Mutating an antibody Fv against ribosomal protein bS6

An aspartate in an acidic loop lay at the heart of the site, with helices on either side. The target was bS6 from Chloroflexota, a protein of the small ribosomal subunit, and the binder was an antibody Fv.

Target sequence: MRDYEVTVILKPDLEDETRKEILGRVEGWLAQDSGDEAELKANHWGLKILAYPIKKYTEGYYVYYEVSLNPAGISEIERNITYVDEILRHLVVRKDD

Starting Fv: VH: QVQLVQSGGGVVQPGRSLKLSCLASGYKITDYAMNWVKQRPGRGLEWIGRINSKSTKIHYNQDFKDRFTISRDKSKNTLYLQMNSLRPEDTAVYYCARLEKNSLYDWGQGTLVTVSS VL: DIQMTQSPSTLSASVGDRVTITCKASENIYNRLSWYQQKPGKAPKLLIYGADKLVTGVPSRFSGSGSGTDFTLTISSLQPDDFATYYCGQSKKIPRTFGQGTKVEVK

Computed backbone of the complex, before any changes:
Amino acid sequence: MRDYEVTVILKPDLEDETRKEILGRVEGWLAQDSGDEAELKANHWGLKILAYPIKKYTEGYYVYYEVSLNPAGISEIERNITYVDEILRHLVVRKDD
Amino acid sequence: QVQLVQSGGGVVQPGRSLKLSCLASGYKITDYAMNWVKQRPGRGLEWIGRINSKSTKIHYNQDFKDRFTISRDKSKNTLYLQMNSLRPEDTAVYYCARLEKNSLYDWGQGTLVTVSS
Amino acid sequence: DIQMTQSPSTLSASVGDRVTITCKASENIYNRLSWYQQKPGKAPKLLIYGADKLVTGVPSRFSGSGSGTDFTLTISSLQPDDFATYYCGQSKKIPRTFGQGTKVEVK
Repeated sequence: MRDYEVTVILKPDLEDETRKEILGRVEGWLAQDSGDEAELKANHWGLKILAYPIKKYTEGYYVYYEVSLNPAGISEIERNITYVDEILRHLVVRKDD
Repeated sequence: QVQLVQSGGGVVQPGRSLKLSCLASGYKITDYAMNWVKQRPGRGLEWIGRINSKSTKIHYNQDFKDRFTISRDKSKNTLYLQMNSLRPEDTAVYYCARLEKNSLYDWGQGTLVTVSS
Repeated sequence: DIQMTQSPSTLSASVGDRVTITCKASENIYNRLSWYQQKPGKAPKLLIYGADKLVTGVPSRFSGSGSGTDFTLTISSLQPDDFATYYCGQSKKIPRTFGQGTKVEVK
């Protein structure tokens, strides 16, 4: 297990309930060790202007996680996220020590 | 290859205590959360609790919190379940399980505990 | 506590049948659902995690679907090795809870 930062950028025009459902799915993929909601905190950074348009969107809704993940499982997590149409981009960064 | 080998079961009288063991091999027991699950004869599965991988924080099902204690010994790579004040309804097979992919991924073979007078 | 309700409790089937088992959660658990197989005298075996992800080494005739509160385990063509009891389990909230089980038996 290693510490990671995971950012997801969602379409800006999602209804709150739709965004909550999508993030719940993402959090299910990220929750490898704890298995419950209390161990994983979503940091909602909110709407931000994108440096360049993605799928014609000029803004994105940013959510940030700090999470412990098995490095061998990262490829599957990224693949799962890629199939979510409402997610414009994701970024998984290992926290170096 | 991950393997969980359980021991410590048996027949005991009501009010007595037992300590179950779960020896892990193929991985360090501190790298994954470890769980205990109860199954009464002919019945479904009941989660007892878990100890998280990177902390000593232990989560319990409220039904077991007062009488059962989960612990581990890192040097022996072993998970324990201390069961106190045993009652006839504690008669069950007890499983240890390794948490991975948010699921009970690898299971021990189970340990039978029989509580009767 | 999140209640998990499986249907049916018992299912009689023949080799080759398509078998469908359902699991309903008392509240939204997103994709935090697993399916387990258990044979008499054996520990449960994980088949499906994350609602629809097949464990390596589990035959491809097993599949999972669903999200939210309603989930399905499907066996596309039942084999003799598939007669067993199946459990769903949720991992959204403590305590982790399981369905009561579905016994798949020979018709």

Every structure and outcome here came from a model's prediction of the interface, and none from an experiment. Numbering is sequential along each chain, and residues without a chain label belong to the target. Initially, heavy-chain A33, S53 and L99 surrounded that aspartate, D33, while the light chain lay along the helix from E21 to G28.

The first mutant changed heavy-chain R to G at position 50. One would expect it to bind more tightly than the starting Fv. This CDR-H2 arginine had formed a salt bridge with D36, whereas glycine made no lasting contact. A few other contacts went too, but heavy-chain A33 now paired backbone to backbone with D33, heavy-chain Y32 rested against D33, and heavy-chain N52 met G35. Removing bulk may have let the loop settle. The mutant became the parent sequence, the base for further mutations.

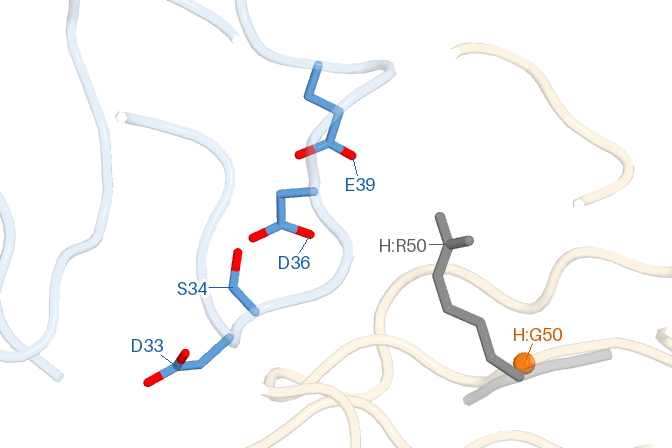
Heavy-chain R to G at position 50, with the old side chain gray, the new residue orange, and target D33, S34, D36 and E39 blue. The close-ups each come from a single predicted structure, whose polar contacts are dashed; some don't hold up in repeat predictions, and the text doesn't count them.

Binding was evaluated for heavy-chain D to S at position 31 and L to P at position 99, with light-chain Y to L at position 49, which together hurt predicted binding badly. The original residues had, respectively, grazed M1, pressed against D33 and hydrogen-bonded to E76. The mutant could not be placed reliably, leaving the cause open.

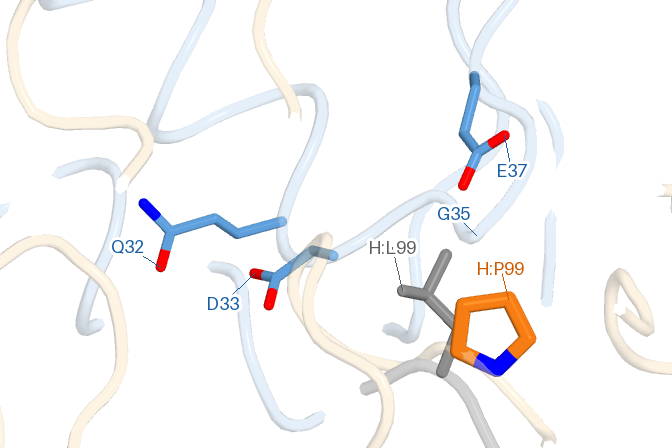
Heavy-chain L to P at position 99, with target Q32, D33, G35 and E37.

Heavy-chain D to S at position 31 was next combined with light-chain Y to L at position 30 and Y to E at position 49. The predicted outcome was a steep decline. Light-chain Y30 had covered E21 and G24, and light-chain Y49 had bonded to E76. Glutamate might repel E76, but no dependable structure emerged to support this.

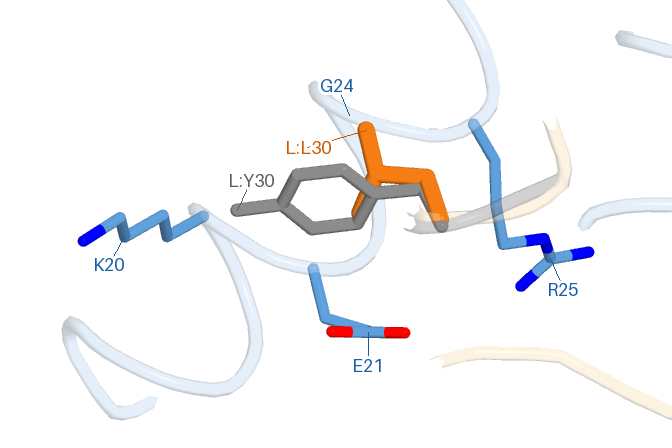
Light-chain Y to L at position 30, laid onto the parent pose beside target E21, G24 and R25.

With heavy-chain Y to D at position 105, one would expect weaker binding than with the parent sequence. Neither CDR-H3 residue held a steady target contact, yet the pose shifted and the newly gained contacts with D33 and G35 disappeared. The tyrosine perhaps supported the interface indirectly.

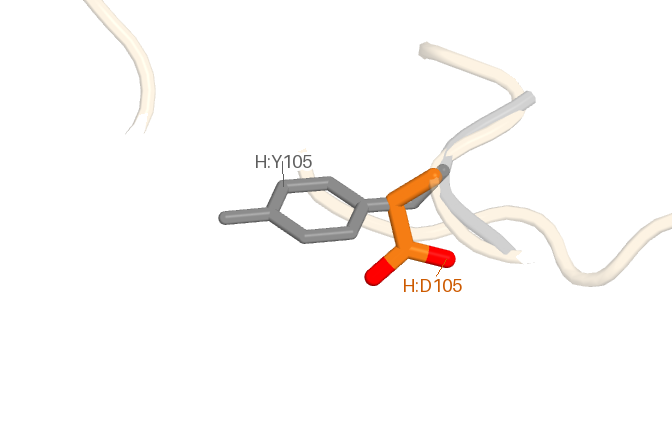
Heavy-chain Y to D at position 105, with the parent laid onto the new pose and no target residue nearby.

Heavy-chain K to R at position 54 was evaluated with light-chain Y to F at position 30 and R to Y at position 96, and the set greatly hurt modelled binding. The new arginine touched more of the target but lacked lysine's salt bridge to D3. Light-chain position 96 lost its bridge to E37, while phenylalanine preserved the helix packing. The added contacts apparently could not offset the losses.

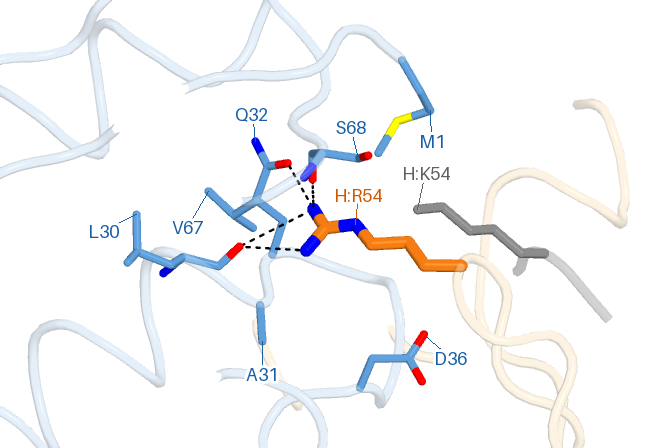
Heavy-chain K to R at position 54, with the parent laid onto the new pose near target M1, Q32, D36 and S68.

Three changes were made together: heavy-chain N to S at position 52, and light-chain R to K at position 32 and I to L at position 94. Predicted binding fell sharply. Heavy-chain N52 had engaged G35 and D36, light-chain R32 had engaged E27 and G28, and light-chain I94 had no stable partner. Without a trustworthy pose, the loss went unexplained.

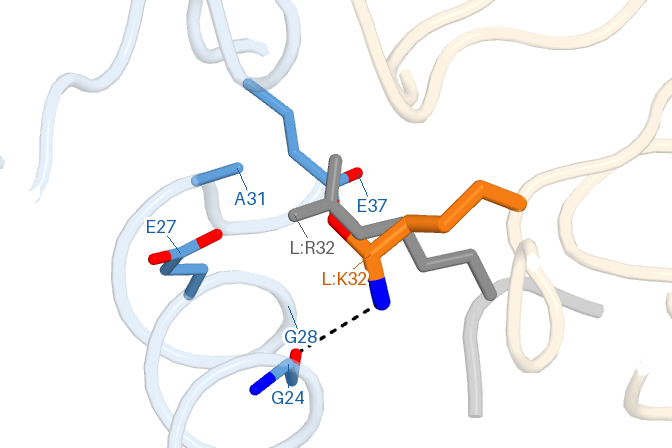
Light-chain R to K at position 32, with target G24, E27 and G28.

Another mutant joined heavy-chain N to Y at position 52 and K to L at position 101 with light-chain R to Y at position 32. One would expect it to bind far more weakly. Heavy-chain K101 had held Q32 and D33 through its backbone and E76 through its charge. Leucine cannot form that salt bridge, but the pose was uncertain and either tyrosine could also have contributed.

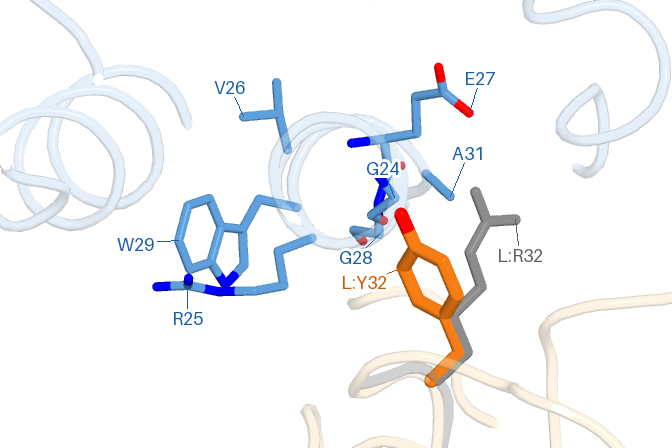
Light-chain R to Y at position 32, laid onto the parent pose beside target G24, E27 and G28.

Binding was evaluated for light-chain R to Q at position 32 alone, which was predicted to help. This CDR-L1 position gave up its salt bridge with E27, stayed against G28 and gained a hydrogen bond to the G24 backbone. Glycines leave a helix backbone accessible, which probably suited the shorter, neutral amide. The mutation joined the parent sequence.

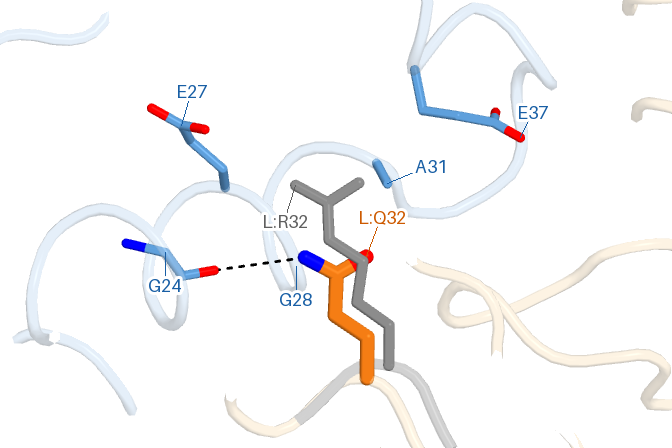
Light-chain R to Q at position 32, with target G24, E27 and G28.

The Fv then received heavy-chain D to G at position 31 and Y to H at position 32, plus light-chain Y to K at position 30. The computed outcome was a large decline. Heavy-chain Y32 had contacted D33 and N70, and light-chain Y30 the helix, so two patches changed at once. No reliable complex emerged to separate their effects.

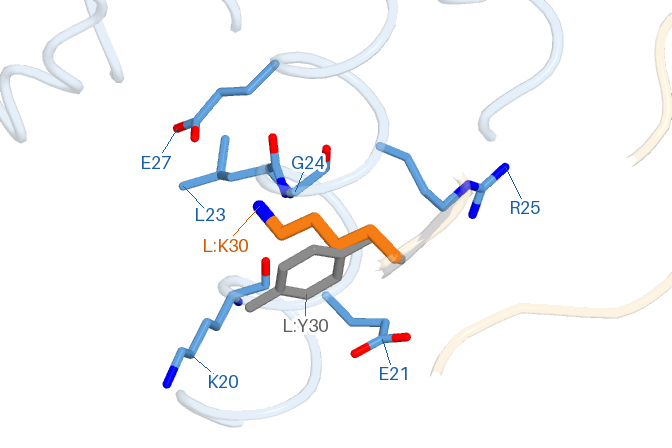
Light-chain Y to K at position 30, laid onto the parent pose beside target K20, E21, G24 and R25.

For heavy-chain L to I at position 99 with light-chain Y to F at position 49 and R to Q at position 96, one would expect much weaker binding. Isoleucine left D33, phenylalanine lacked the hydroxyl that had bonded to E76, and glutamine only brushed E37. The lost polar links were plausible causes, though neither was tested alone.

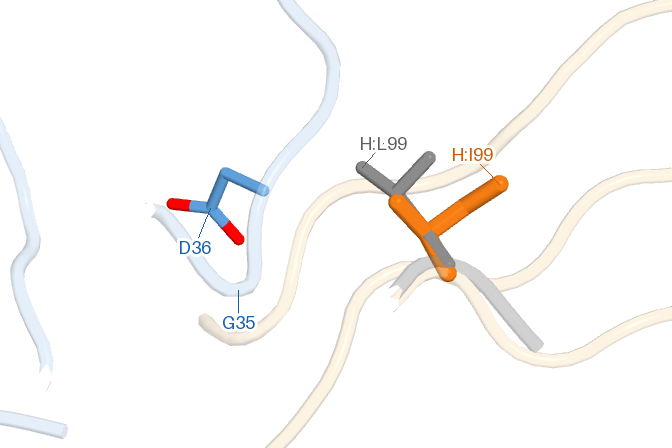
Heavy-chain L to I at position 99, with the parent laid onto the new pose near target G35 and D36.

Heavy-chain N to K at position 52 and K to A at position 54, evaluated with light-chain Y to F at position 30, severely hurt predicted binding. Phenylalanine again kept its packing. The two CDR-H2 positions lost their bonds to D36, D3 and S68, making them the likelier source of the drop.

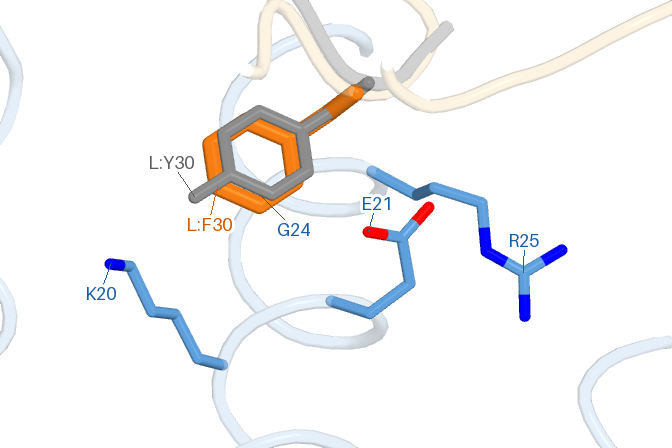
Light-chain Y to F at position 30, with target E21, G24 and R25.

A single change was made: light-chain Y to D at position 30. The outcome was a large decline in predicted binding. Aspartate touched G24 but no longer E21, and light-chain N28, N31 and K53 lost contacts with E21, R25 and N80, respectively. A negative charge near E21 may have been repelled.

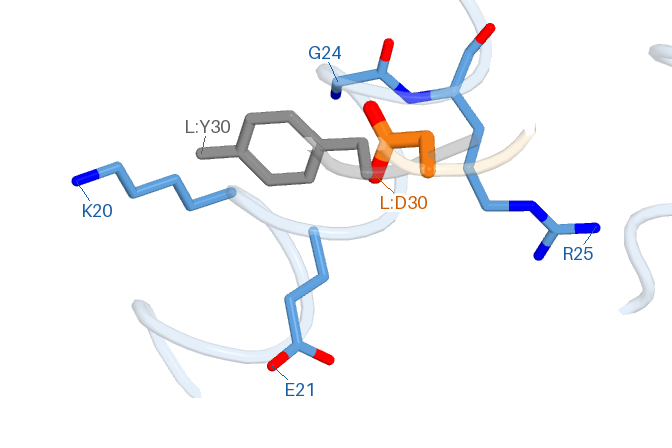
Light-chain Y to D at position 30, with target E21, G24 and R25.

One would expect the mutant with heavy-chain Y to R at position 32 to bind far more weakly than the parent sequence. This CDR-H1 position stayed against D33 and even gained a salt bridge to it, while losing the hydrogen bond to N70. Complementary charge seemed a poor substitute for the aromatic ring.

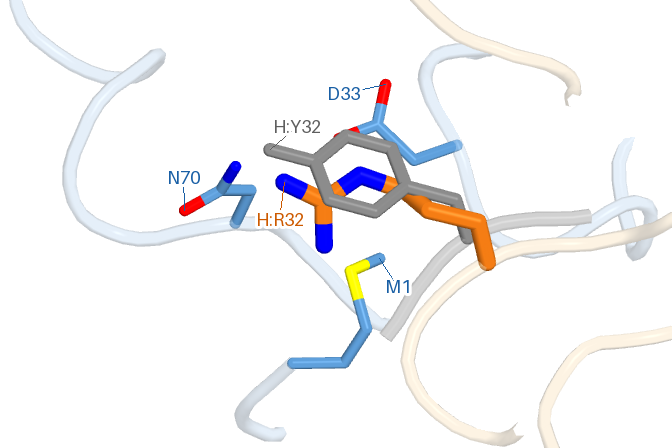
Heavy-chain Y to R at position 32, with target M1, D33 and N70.

Binding was evaluated for heavy-chain A to T at position 33, which was predicted to hurt it greatly. Threonine kept the backbone pairing with D33 and added a bond to the S34 backbone. However, heavy-chain N52 and S53 let go of G35 and S34, suggesting that the branched side chain crowded the loop.

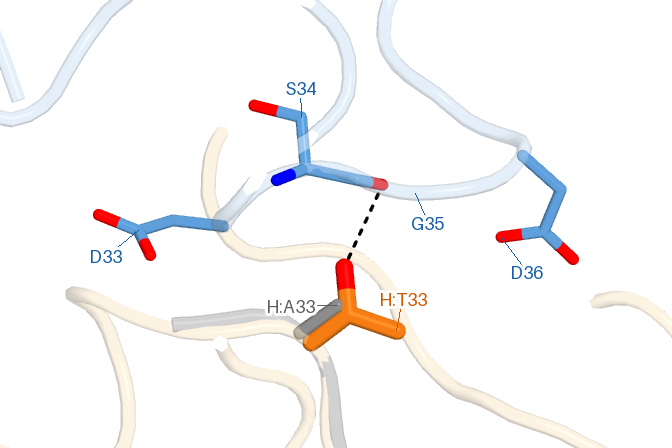
Heavy-chain A to T at position 33, with target D33, S34, G35 and D36.

The next change was heavy-chain S to Y at position 53. Predicted binding stayed about the same. Tyrosine retained serine's contacts with S34 and reached M1 and S68, but neighbouring heavy-chain K54 lost D3 and S68. Gains and losses apparently cancelled, and the parent sequence kept serine.

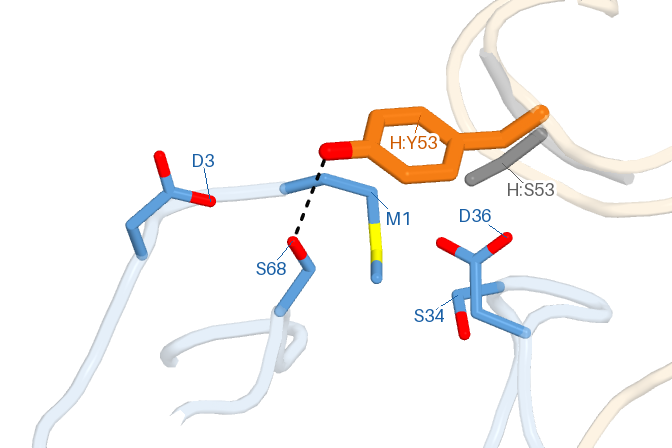
Heavy-chain S to Y at position 53, with target M1, D3, S34 and S68.

With heavy-chain S to T at position 53, one would expect weaker binding. The S34 contacts survived, but heavy-chain K54 lost its hydrogen bond to S68. Unlike tyrosine, threonine offered no new contact in return, which may explain the difference.

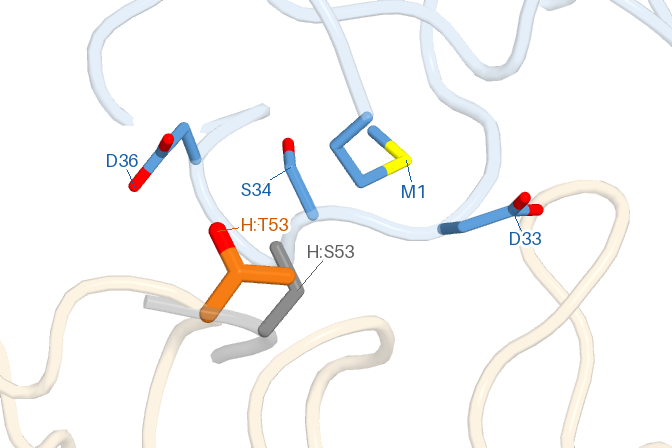
Heavy-chain S to T at position 53, with target M1, D33, S34 and D36.

Binding was evaluated for heavy-chain L to I at position 99 and E to K at position 100, with light-chain Y to S at position 30, a combination predicted to help. Isoleucine stayed against D33 this time. Lysine, like the glutamate before it, only skimmed Q32 and D33, though its charge may have suited the acidic loop. Serine traded tyrosine's packing against E21 for a bond to its backbone and lay against G24 and R25. Light-chain S67 also bonded to E21, while heavy-chain K57 lost a salt bridge to E39. No mutation could be credited alone, and all three entered the parent sequence.

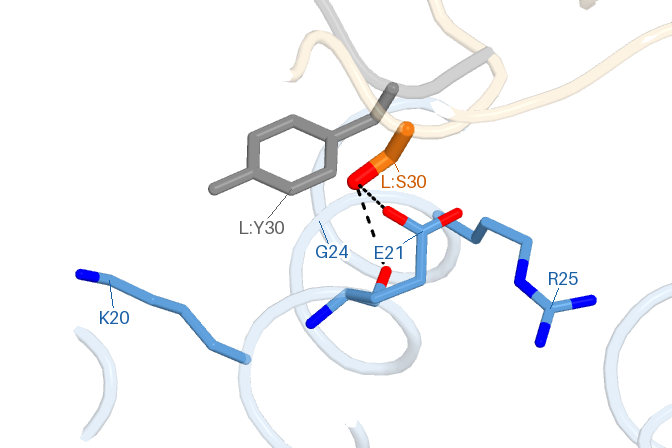
Light-chain Y to S at position 30, with target E21, G24 and R25.

A change was made to this new parent: heavy-chain Y to L at position 32. The predicted outcome was a decline. Leucine failed to maintain contact with D33, and heavy-chain A33 lost its backbone pairing there, despite gains elsewhere at S34 and A38. The flat ring may have helped hold the loop in place.

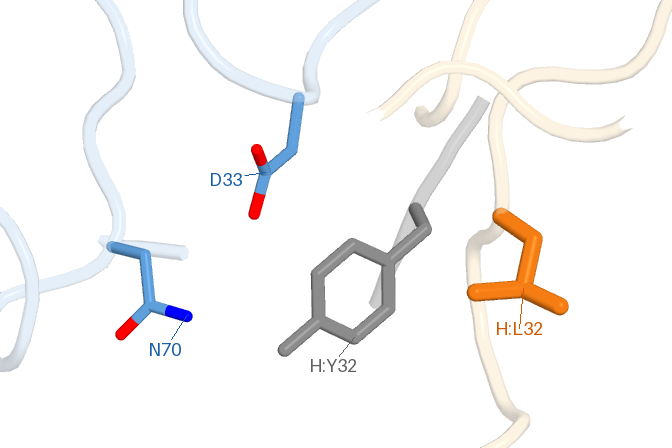
Heavy-chain Y to L at position 32, with target D33 and N70.

The best design carried heavy-chain G50, I99 and K100 with light-chain S30 and Q32. Its interface was confidently modelled, and its predicted binding was far better than that of the starting Fv.

Final Fv: VH: QVQLVQSGGGVVQPGRSLKLSCLASGYKITDYAMNWVKQRPGRGLEWIGGINSKSTKIHYNQDFKDRFTISRDKSKNTLYLQMNSLRPEDTAVYYCARIKKNSLYDWGQGTLVTVSS VL: DIQMTQSPSTLSASVGDRVTITCKASENISNQLSWYQQKPGKAPKLLIYGADKLVTGVPSRFSGSGSGTDFTLTISSLQPDDFATYYCGQSKKIPRTFGQGTKVEVK

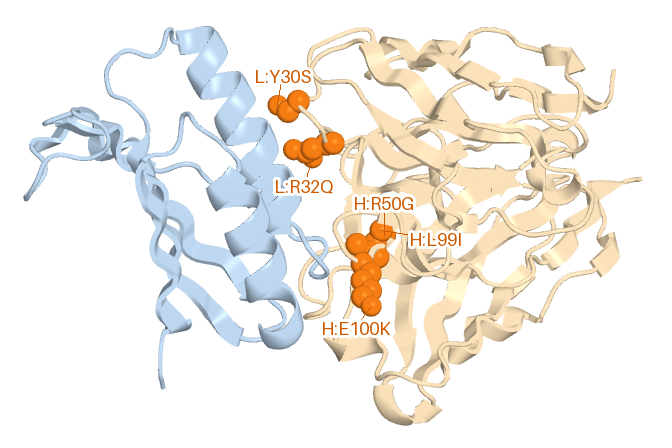
The final complex, with the target pale blue, the binder pale orange and side chains that differ from the start as orange spheres.

The predictions favored a close fit to the backbone of the target loop from Q32 to D36, held by the backbones of heavy-chain A33, S53, K101 and N102. That fit went with small residues at heavy-chain positions 33 and 50, tyrosine at 32 and 105, and an aliphatic side chain at 99. Along the helix, they favored neutral polar residues able to reach its backbone: light-chain Q32 and, within a combination, light-chain S30.

The favored design also kept polar links from heavy-chain N52 to D36, heavy-chain K54 to D3 and S68, light-chain R96 to E37, and both heavy-chain K101 and light-chain Y49 to E76, although these positions were only mutated in groups. The predictions argued against crowding the loop, placing aspartate near E21, and assuming that an acidic target rewards every added salt bridge.